Nanobody substitutions against a gammaproteobacterial prophage protein

The target was a prophage protein from Gammaproteobacteria: MISTLKFNELEKRVVALELALTSMQRKGSVPEGMALLTTLATEMGLSTCKAEELARNCGVMIVRHGNGHAVHEAKFREAALIIIKGAKRKYGSKYWYHPLIGKFTMSVRPQL

The starting nanobody, numbered sequentially along its chain: EVQLVESGGGLVQAGGSLRLSCVASGITIDSSLLAWYRQPPGNERDWVATIFLDSTNYADSVKGRFTVSRDNAKNTLYLQMNSLEPEDTATYYCWDLSNNIWGQGTLVTVSS

Backbone model:
């Protein structure tokens, strides 16, 4: 028969472990209003390198998150659509150009 | 008619300061992605600074010396240039990327 004291000690340890696990999961999640740069880059058809350049040069908030970056999602989407709308492509070329991010490739155009 | 008009350029000694203005007419710029570019004599246009909503970013060569701002009530974009160097000599242009409109430029000459 487990004593009341041992049961209370185990219960406190279980609660502490649950709080630690929740904290670890929250550290791994993207903050409110932010999105992973890689996710948005894929959605826009951009390389991660060009998406980062876009965020920095358009003044979109970008922070380190794990092994990559997170960005302010709404501002990134708005800036990216402006850049893509203004980008130019030579007939028959796979390369796009915009003065703010230079030469890049785009696998799909984002839907407006 | 839609246009951007730069002003405030001139001759200044090294270490001096200037404030450039870019007044928009025919459009509002309060939510635009705006930039300053400069074209040194005999060279291509180079990016200087970007302002988008409440976010700013700067080229490394001007960081800490230049400040971009916007006055929405006056429909005007500003560039405050401090600690000017001879290498800052250029024609400075404002660009509204959201509307794809360039200004005519204002010349800044920095002497020793």
């Amino acid at each position: 028969m487990i004593s009341t004291l041992k049961f209370n000690e185990l219960e406190k340890r279980v609660v502490a472990l649950e709080l630690a696990l929740t904290s670890m999961q929250r550290k791994g999640s993207v903050p409110e209003g932010m999105a992973l740069l890689t996710t948005l880059a894929t959605e826009m058809g951009l390389s991660t390198c060009k998406a980062e350049e876009l965020a920095r040069n358009c003044g979109v908030m970008i922070v380190r998150h794990g092994n990559g970056h997170a960005v302010h999602e709404a501002k990134f989407r708005e800036a990216a659509l402006i850049i893509i709308k203004g980008a130019k492509r030579k007939y028959g070329s796979k390369y796009w150009y915009h003065p703010l991010i230079g030469k890049f490739t785009m696998s799909v155009r984002p839907q407006l | 008619e839609v246009q951007l008009v730069e002003s405030g350029g001139g001759l200044v000694q090294a270490g001096g300061s200037l404030r450039l203005s870019c007044v928009a007419s025919g459009i509002t710029i309060d939510s635009s992605l705006l930039a300053w570019y400069r074209q040194p004599p005999g060279n291509e246009r180079d990016w200087v600074a970007t302002i988008f909503l409440d976010s700013t970013n700067y080229a490394d060569s001007v960081k800490g010396r230049f400040t971009v701002s916007r006055d929405n009530a006056k429909n005007t974009l500003y560039l405050q240039m401090n600690s000017l160097e001879p290498e800052d000599t250029a024609t400075y242009y404002c660009w509204d990327l959201s509307n794809n409109i360039w200004g005519q430029g204002t010349l800044v000459t920095v002497s020793s």

All structures and changes in binding described here were predicted by a computational model, and none was measured.

1. The first substitution, L97T, put a smaller, more polar side chain in the binder's CDR3. The starting design served as the reference, and it had no reliable placement on the target from which to read Leu97's contacts. By the model, the mutant was less likely to bind. Its placement was also uncertain, so no contact could explain the drop.

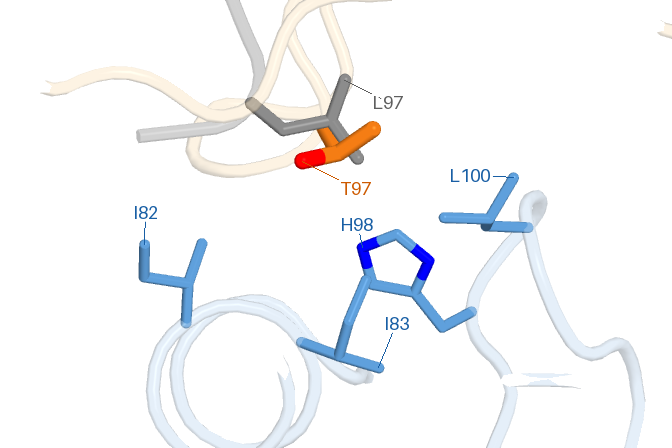
L97T near target Ile82, Ile83, His98 and Leu100, with the old side chain in gray, the new one in orange and target residues in blue. Here and below, any dashes link polar atoms that lie close in one sampled model; the discussion ignores those that don't recur across predictions.

2. L53R introduced a positive charge in CDR2, at a leucine whose partners were likewise unknown. The predicted likelihood of binding stayed about the same. The mutant still found no definite position on the target, which left little to learn about arginine here.

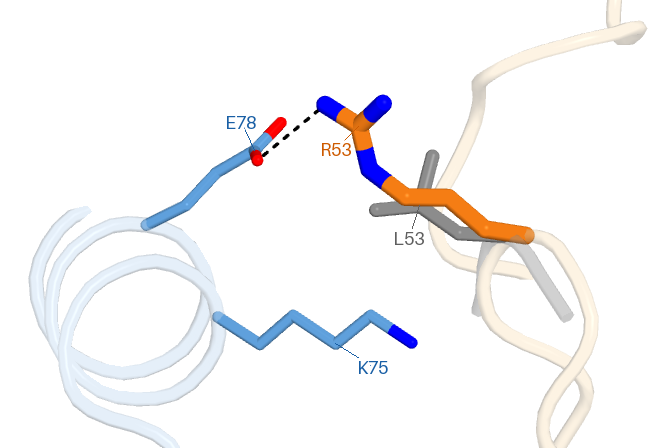
L53R with target Lys75 and Glu78.

3. L53M exchanged the same leucine for a more flexible hydrophobic residue. The model rated this mutant about as likely to bind as the reference. The complex remained unresolved, and the starting design was kept.

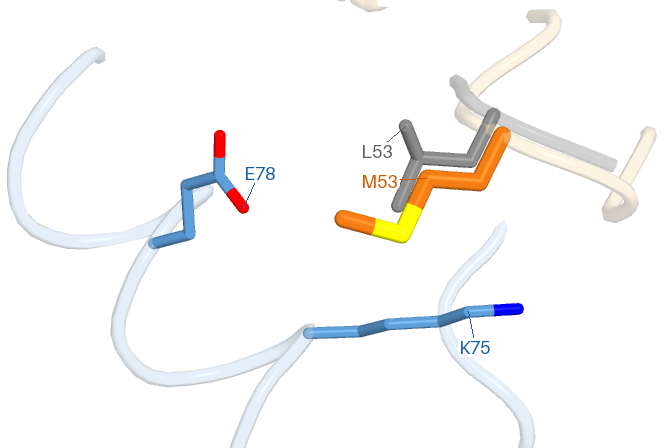
L53M with target Lys75 and Glu78.

4. S55G removed the side chain from a CDR2 serine that had no assignable contacts. The model found the mutant far more likely to bind, and it became the reference. A credible complex now appeared, with Gly55 just brushing target Gly59 and Lys75. Such light contact suggested an indirect benefit: glycine takes up little room and allows unusual backbone angles, which may have let the loop settle against the target.

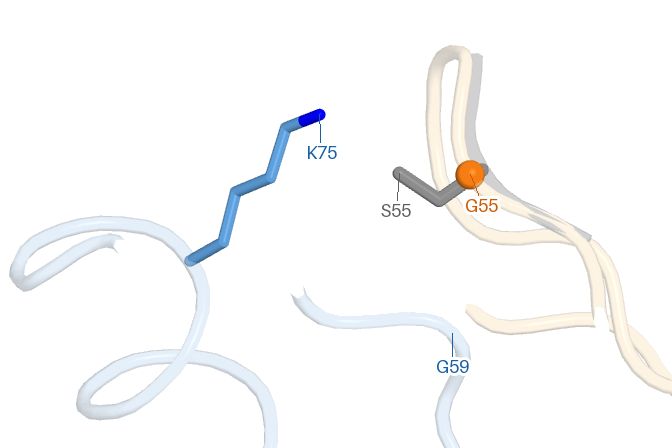
S55G with target Gly59 and Lys75.

5. F52D placed a carboxylate in CDR2 where the ring of Phe52 had rested against target Lys75, Glu78 and Ala79. This mutant was far less likely to bind, by the model, and could no longer be placed with confidence. Lysine and glutamate have hydrocarbon stems that a ring can pack against despite their charged tips. Aspartate probably gave up that packing while bringing a like charge close to Glu78.

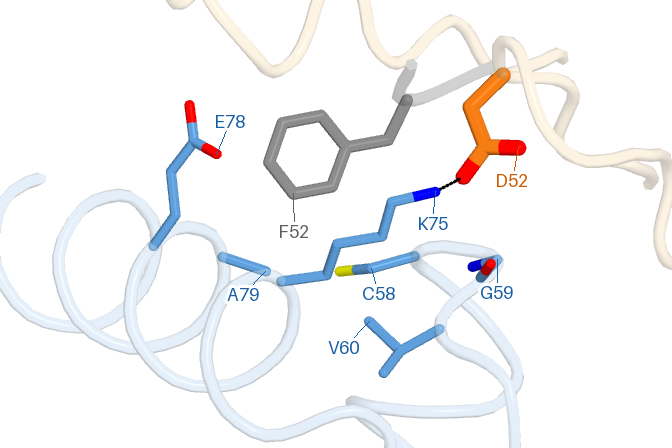
F52D with target Val60, Lys75, Glu78, Ala79 and nearby residues.

6. L53Y put an aromatic ring in place of the CDR2 leucine, which now lay against target Lys75. Binding became more likely in the model, and the mutant took over as the reference. Tyr53 packed against both Lys75 and Glu78 and formed a hydrogen bond to Glu78, while binder Phe52 gained contact with target Val60. Tyrosine plausibly suited this stretch of helix because it combined a flat surface for the stems with a hydroxyl for the carboxylate.

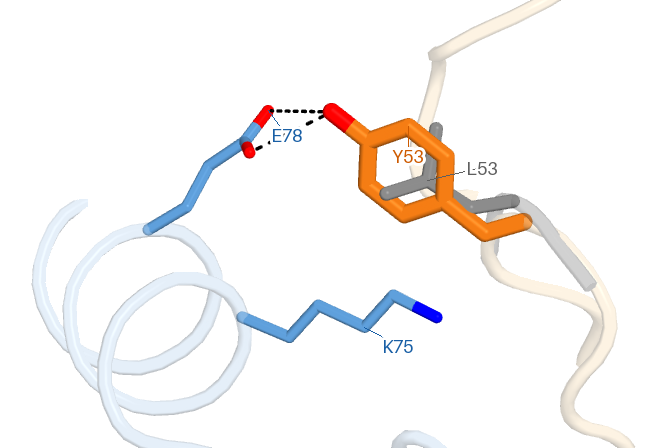
L53Y with target Lys75 and Glu78.

7. F52D/D54E altered two CDR2 residues. Phe52 had been nestled against target Val60, Lys75, Glu78 and Ala79, and Asp54 had formed a salt bridge with Lys75. The model judged the pair far less likely to bind and gave no dependable arrangement of the complex. F52D alone had done similar damage earlier, so the missing ring was probably explanation enough. The effect of lengthening the acid at position 54 could not be separated out.

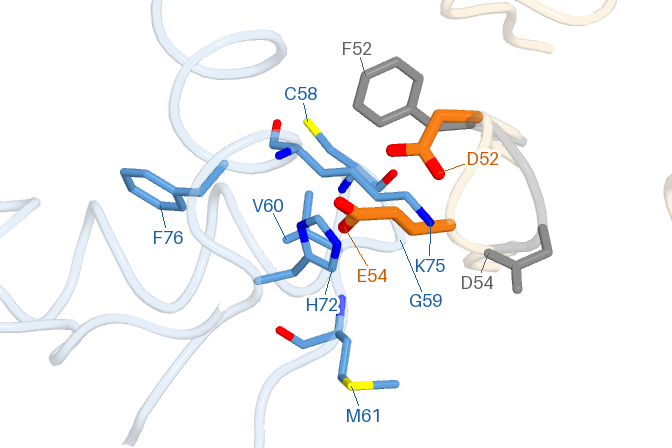
F52D/D54E laid onto the reference's pose, with target Val60, His72, Lys75 and nearby residues.

8. N57S/S98T combined substitutions in CDR2 and CDR3. Binder Asn57 had hydrogen-bonded to the backbone of target Arg56 and packed against both that residue and the target's own Asn57, while binder Ser98 only grazed target Ile82. The mutant was more likely to bind, by the model, and both substitutions passed into the reference. Ser57 kept the hydrogen bond and the contact with target Asn57, though not the packing against Arg56. Thr98 now leaned firmly on Ile82. Threonine's extra methyl group offered a plausible reason for the gain, but neither substitution was tested alone.

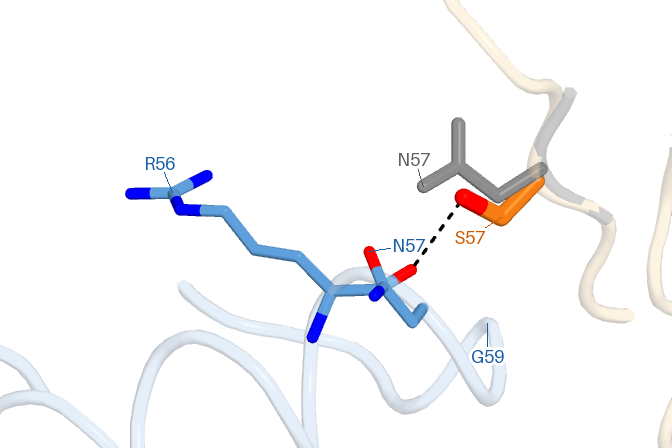
N57S, from the N57S/S98T mutant, with target Arg56, Asn57 and Gly59.

9. S57D added a negative charge where binder Ser57 met the backbone of target Arg56 and the adjacent target Asn57. The modelled likelihood of binding fell sharply, and the binder lost its defined position. A nearby arginine might seem to invite an acid, but the hydrogen bond had been to its backbone. Asparagine and serine can both donate a side-chain hydrogen bond, whereas charged aspartate cannot and is costly to shield from water, which may have been the difficulty.

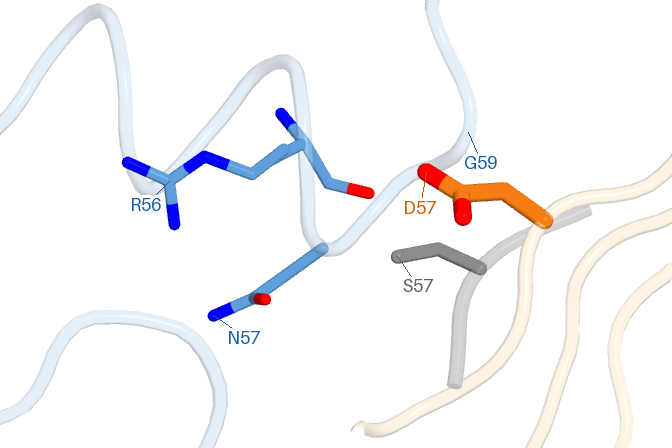
S57D with target Arg56, Asn57 and Gly59.

10. D30K reversed the charge of a CDR1 residue that made no consistent contact with the target. In the model, the mutant was neither more nor less likely to bind to any clear degree. Lys30 also stayed clear of the target, presumably too far away for its charge to matter.

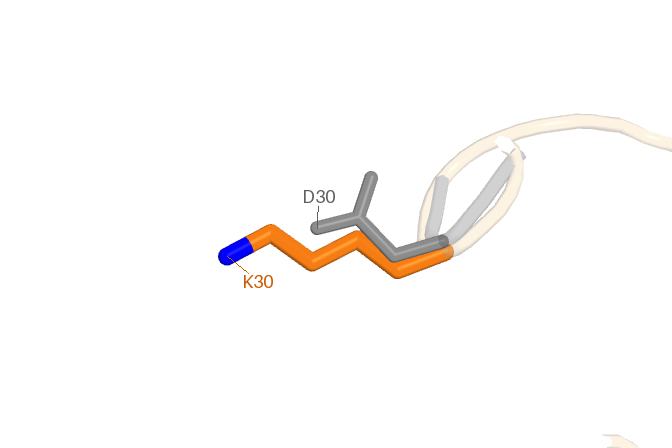
D30K, with no target residue close enough to be drawn.

11. S31G stripped the side chain from the next CDR1 residue, which had only skimmed target Glu78. The predicted chance of binding was essentially unchanged. Gly31 kept the same faint contact, suggesting that the serine hydroxyl had contributed little.

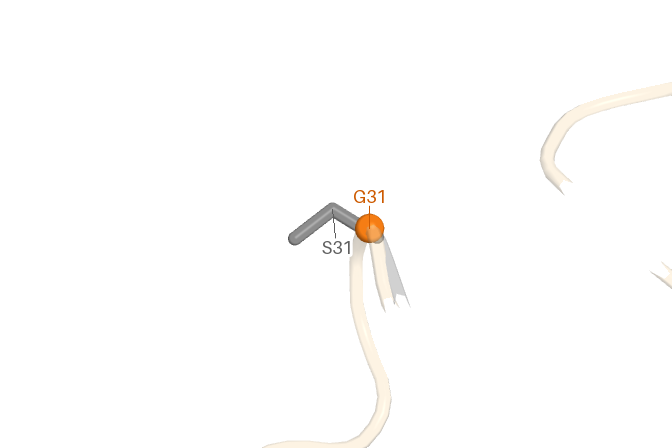
S31G, with no target residue close enough to be drawn.

12. F52N/Y53D replaced both CDR2 rings with short polar side chains. Phe52 had covered target Val60, Lys75, Glu78 and Ala79, and Tyr53 had lain along Lys75 and Glu78, hydrogen-bonding to the latter. By the model, this mutant was much less likely to bind. Asn52 made hydrogen bonds to the backbone of target Cys58 and Gly59, Asp53 packed against Lys75 and formed a salt bridge with it, and binder Asp54 gained hydrogen bonds to target His72 and the Met61 backbone. However, the packing at position 52 was gone, as was that of binder Thr98 on target Ile82. Polar bonds must compete with water, and these apparently could not repay the lost packing, although the cost of each substitution remained unknown.

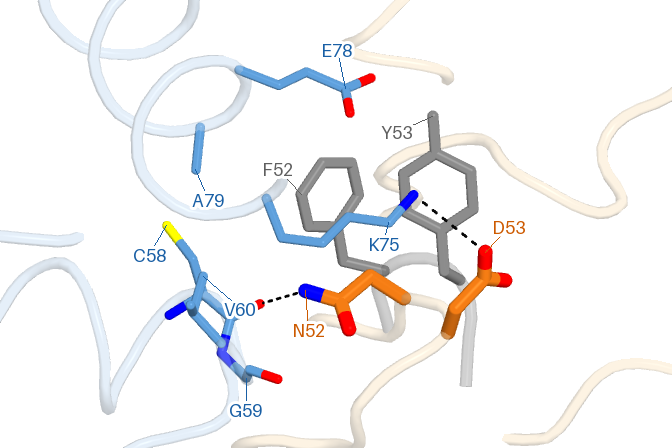
F52N/Y53D with target Cys58, Gly59, Val60, Lys75, Glu78 and Ala79.

13. S31R put a long, positive side chain on the CDR1 serine at the fringe of target Glu78. The model saw about the same likelihood of binding as for the reference. Arg31 made only glancing contact with Glu78 and formed no salt bridge. With glycine and arginine both tolerated, this position seemed to lie outside the working interface.

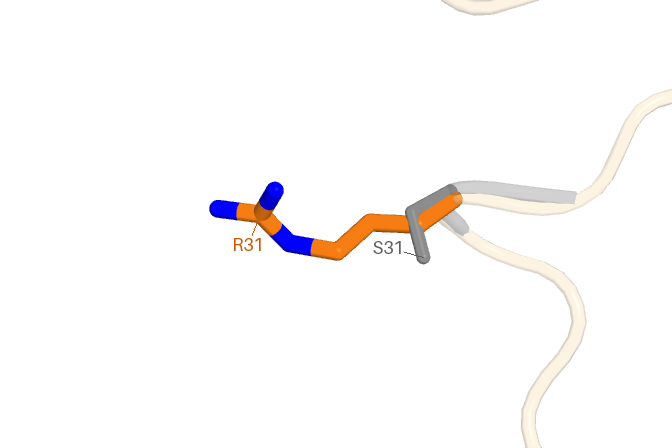
S31R, with no target residue close enough to be drawn.

14. F52Y/W95Q added a hydroxyl to the CDR2 ring that sat against target Val60, Lys75, Glu78 and Ala79, and replaced the CDR3 tryptophan that rested on target His98 and Pro99. The mutant came out about as likely to bind, by the model, and the reference was retained. Tyr52 kept most of the packing, apart from Ala79, and hydrogen-bonded to Glu78, while Tyr53 lost its own bond to that residue. Gln95 made no lasting contact. Binder Tyr37 and Leu97 gained packing against target Leu100, but Tyr37 lost its hydrogen bond to the Pro99 backbone and binder Thr50 lost its packing on target Asn57. Gains and losses may have cancelled, so neither substitution could be called neutral on its own.

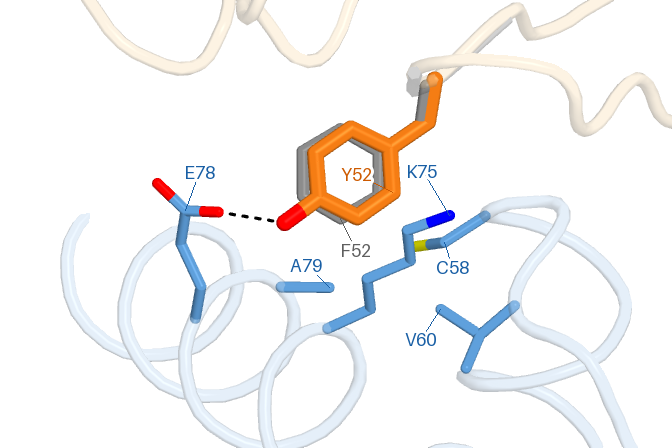
F52Y, from the F52Y/W95Q mutant, with target Cys58, Val60, Lys75, Glu78 and Ala79.

15. G55Y installed a large ring at the CDR2 glycine, which lay in light contact with target Gly59. The model made binding far less likely. Tyr55 did pack against Gly59, but binder Phe52 lost target Val60, binder Thr50 lost its packing on target Asn57, and binder Tyr37 lost its hydrogen bond to the target Pro99 backbone. Such scattered losses suggested that the whole binder had shifted. Since serine had also fared far worse than glycine, the position probably needed either empty space or glycine's backbone freedom.

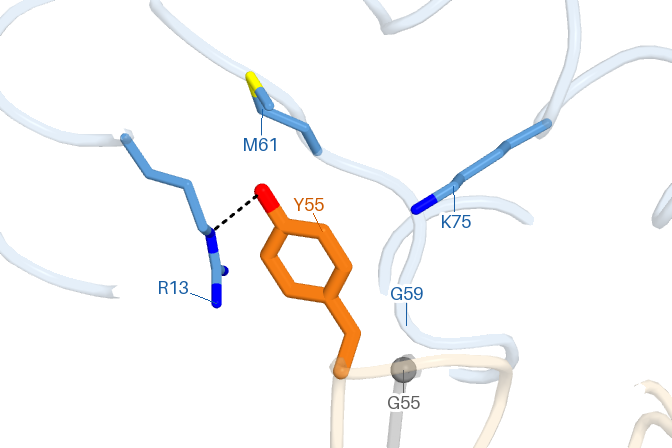
G55Y with target Arg13, Gly59, Met61 and Lys75.

16. L33W enlarged a CDR1 leucine that was tucked against target Cys58 and Ile82. Binding was much less likely in the model, which no longer settled on a placement. Tryptophan preserved the hydrophobic character, so size and shape were the likelier problem: its rigid double ring probably could not fit the space that leucine filled.

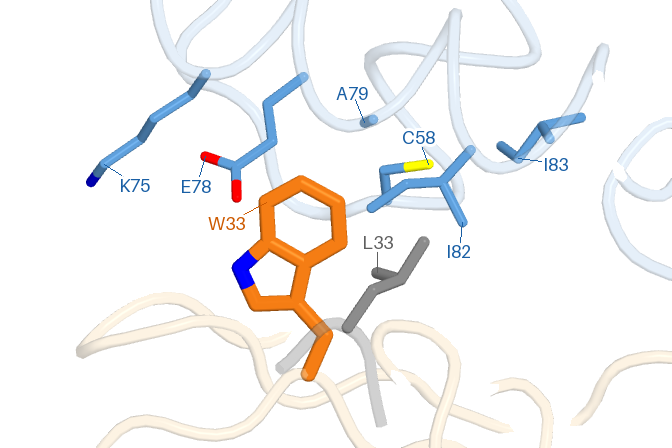
L33W with target Cys58, Ala79, Ile82, Ile83 and nearby residues.

17. F52H put a smaller, more polar ring at the CDR2 site facing target Val60, Lys75, Glu78 and Ala79. This left the mutant far less likely to bind, by the model. His52 hydrogen-bonded to Glu78 and packed against it, but no longer packed on the other residues. Binder Leu97 gained packing on target Leu100, while binder Thr98 lost its hold on target Ile82. Aromaticity alone seemed insufficient, since only the larger, more hydrophobic rings of phenylalanine and tyrosine had spanned this patch.

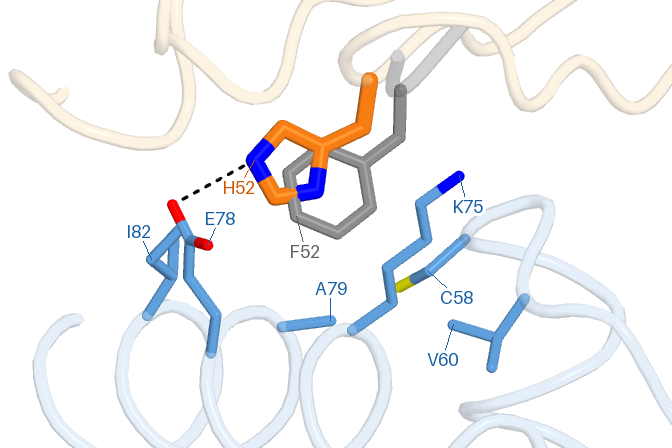
F52H with target Val60, Lys75, Glu78, Ala79 and nearby residues.

18. L97F/T98I made two CDR3 residues bulkier. Leu97 had lightly touched target Ile82, Ile83, His98 and Leu100, and Thr98 had packed against Ile82. The predicted likelihood of binding dropped steeply, and no trustworthy complex emerged. Crowding was a possible cause even on this largely hydrophobic surface, but no contacts were available to confirm it or to single out either substitution.

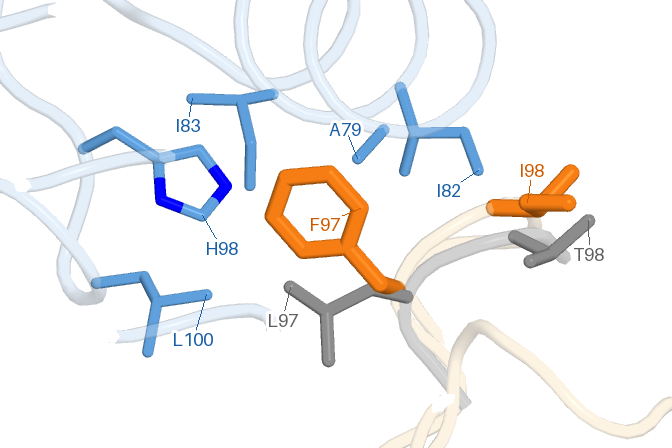
L97F/T98I laid onto the reference's pose, with target Ala79, Ile82, Ile83, His98 and Leu100.

19. Y53R replaced the CDR2 tyrosine that packed along target Lys75 and Glu78 and hydrogen-bonded to Glu78. The model considered this mutant far less likely to bind. Arg53 made only a hydrogen bond from its backbone to Glu78, with no salt bridge or packing. Losing the ring probably mattered, and Lys75 may have repelled the new charge. Arginine had made no difference in mutant 2, but that reference had lacked both the tyrosine and a defined interface to lose.

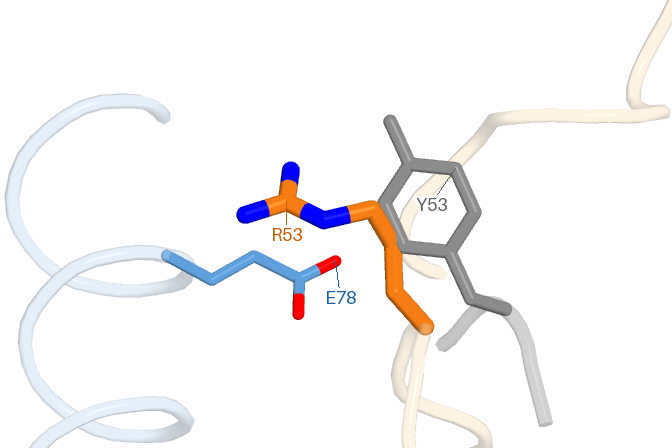
Y53R with target Glu78, showing the reference binder laid onto the mutant's pose.

The best design overall was mutant 8, which carried L53Y/S55G/N57S/S98T. By the model, it was far more likely to bind than the starting design, and its interface was predicted with confidence.

Its sequence was: EVQLVESGGGLVQAGGSLRLSCVASGITIDSSLLAWYRQPPGNERDWVATIFYDGTSYADSVKGRFTVSRDNAKNTLYLQMNSLEPEDTATYYCWDLTNNIWGQGTLVTVSS

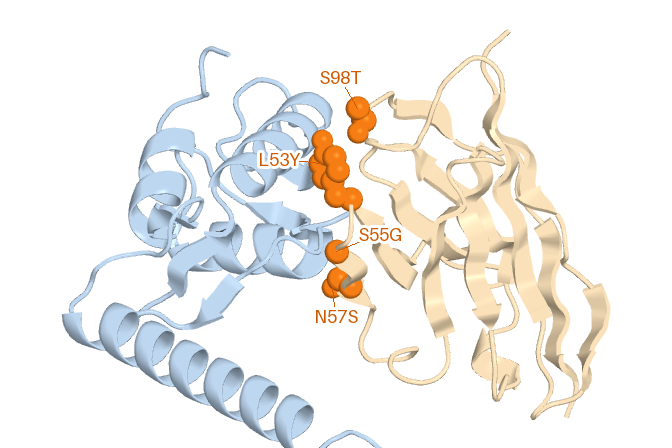
The final complex, with the target in pale blue, the binder in pale orange and side chains that differ from the start as orange spheres.

Against this target, the predictions favored an interface centered on CDR2. They called for a large hydrophobic ring at binder position 52, with phenylalanine covering target Val60, Lys75, Glu78 and Ala79, and for tyrosine at 53 to pack along Lys75 and Glu78 and hydrogen-bond to Glu78. Glycine was preferred at 55, and a small, neutral hydrogen-bond donor at 57, beside the target Arg56 backbone. Binder Asp54 supplied a salt bridge to Lys75, though its value was never isolated.

Around that center, the model favored moderately sized side chains near target Ile82: Leu33, which also met target Cys58, together with Leu97 and Thr98. Binder Trp95 rested on target His98 and Pro99, but could be replaced in combination with F52Y at no net predicted cost. The interface also used positions that were never varied. Framework Tyr37 packed on target Pro99 and hydrogen-bonded to the backbone of Pro99 and Leu100, framework Trp47 lay against target Asn57 and Leu100, and CDR2 Thr50 packed on target Asn57 and Cys58 while bonding to the Asn57 backbone.

Binder positions 30 and 31 made little predicted difference. The predictions argued against small polar residues at 52, arginine in place of Tyr53, an acid at 57, and extra bulk at 33, at 55, or at 97 and 98 together. Even beside the target's charged residues, they favored well-fitted packing over charges or hydrogen bonds gained at its expense.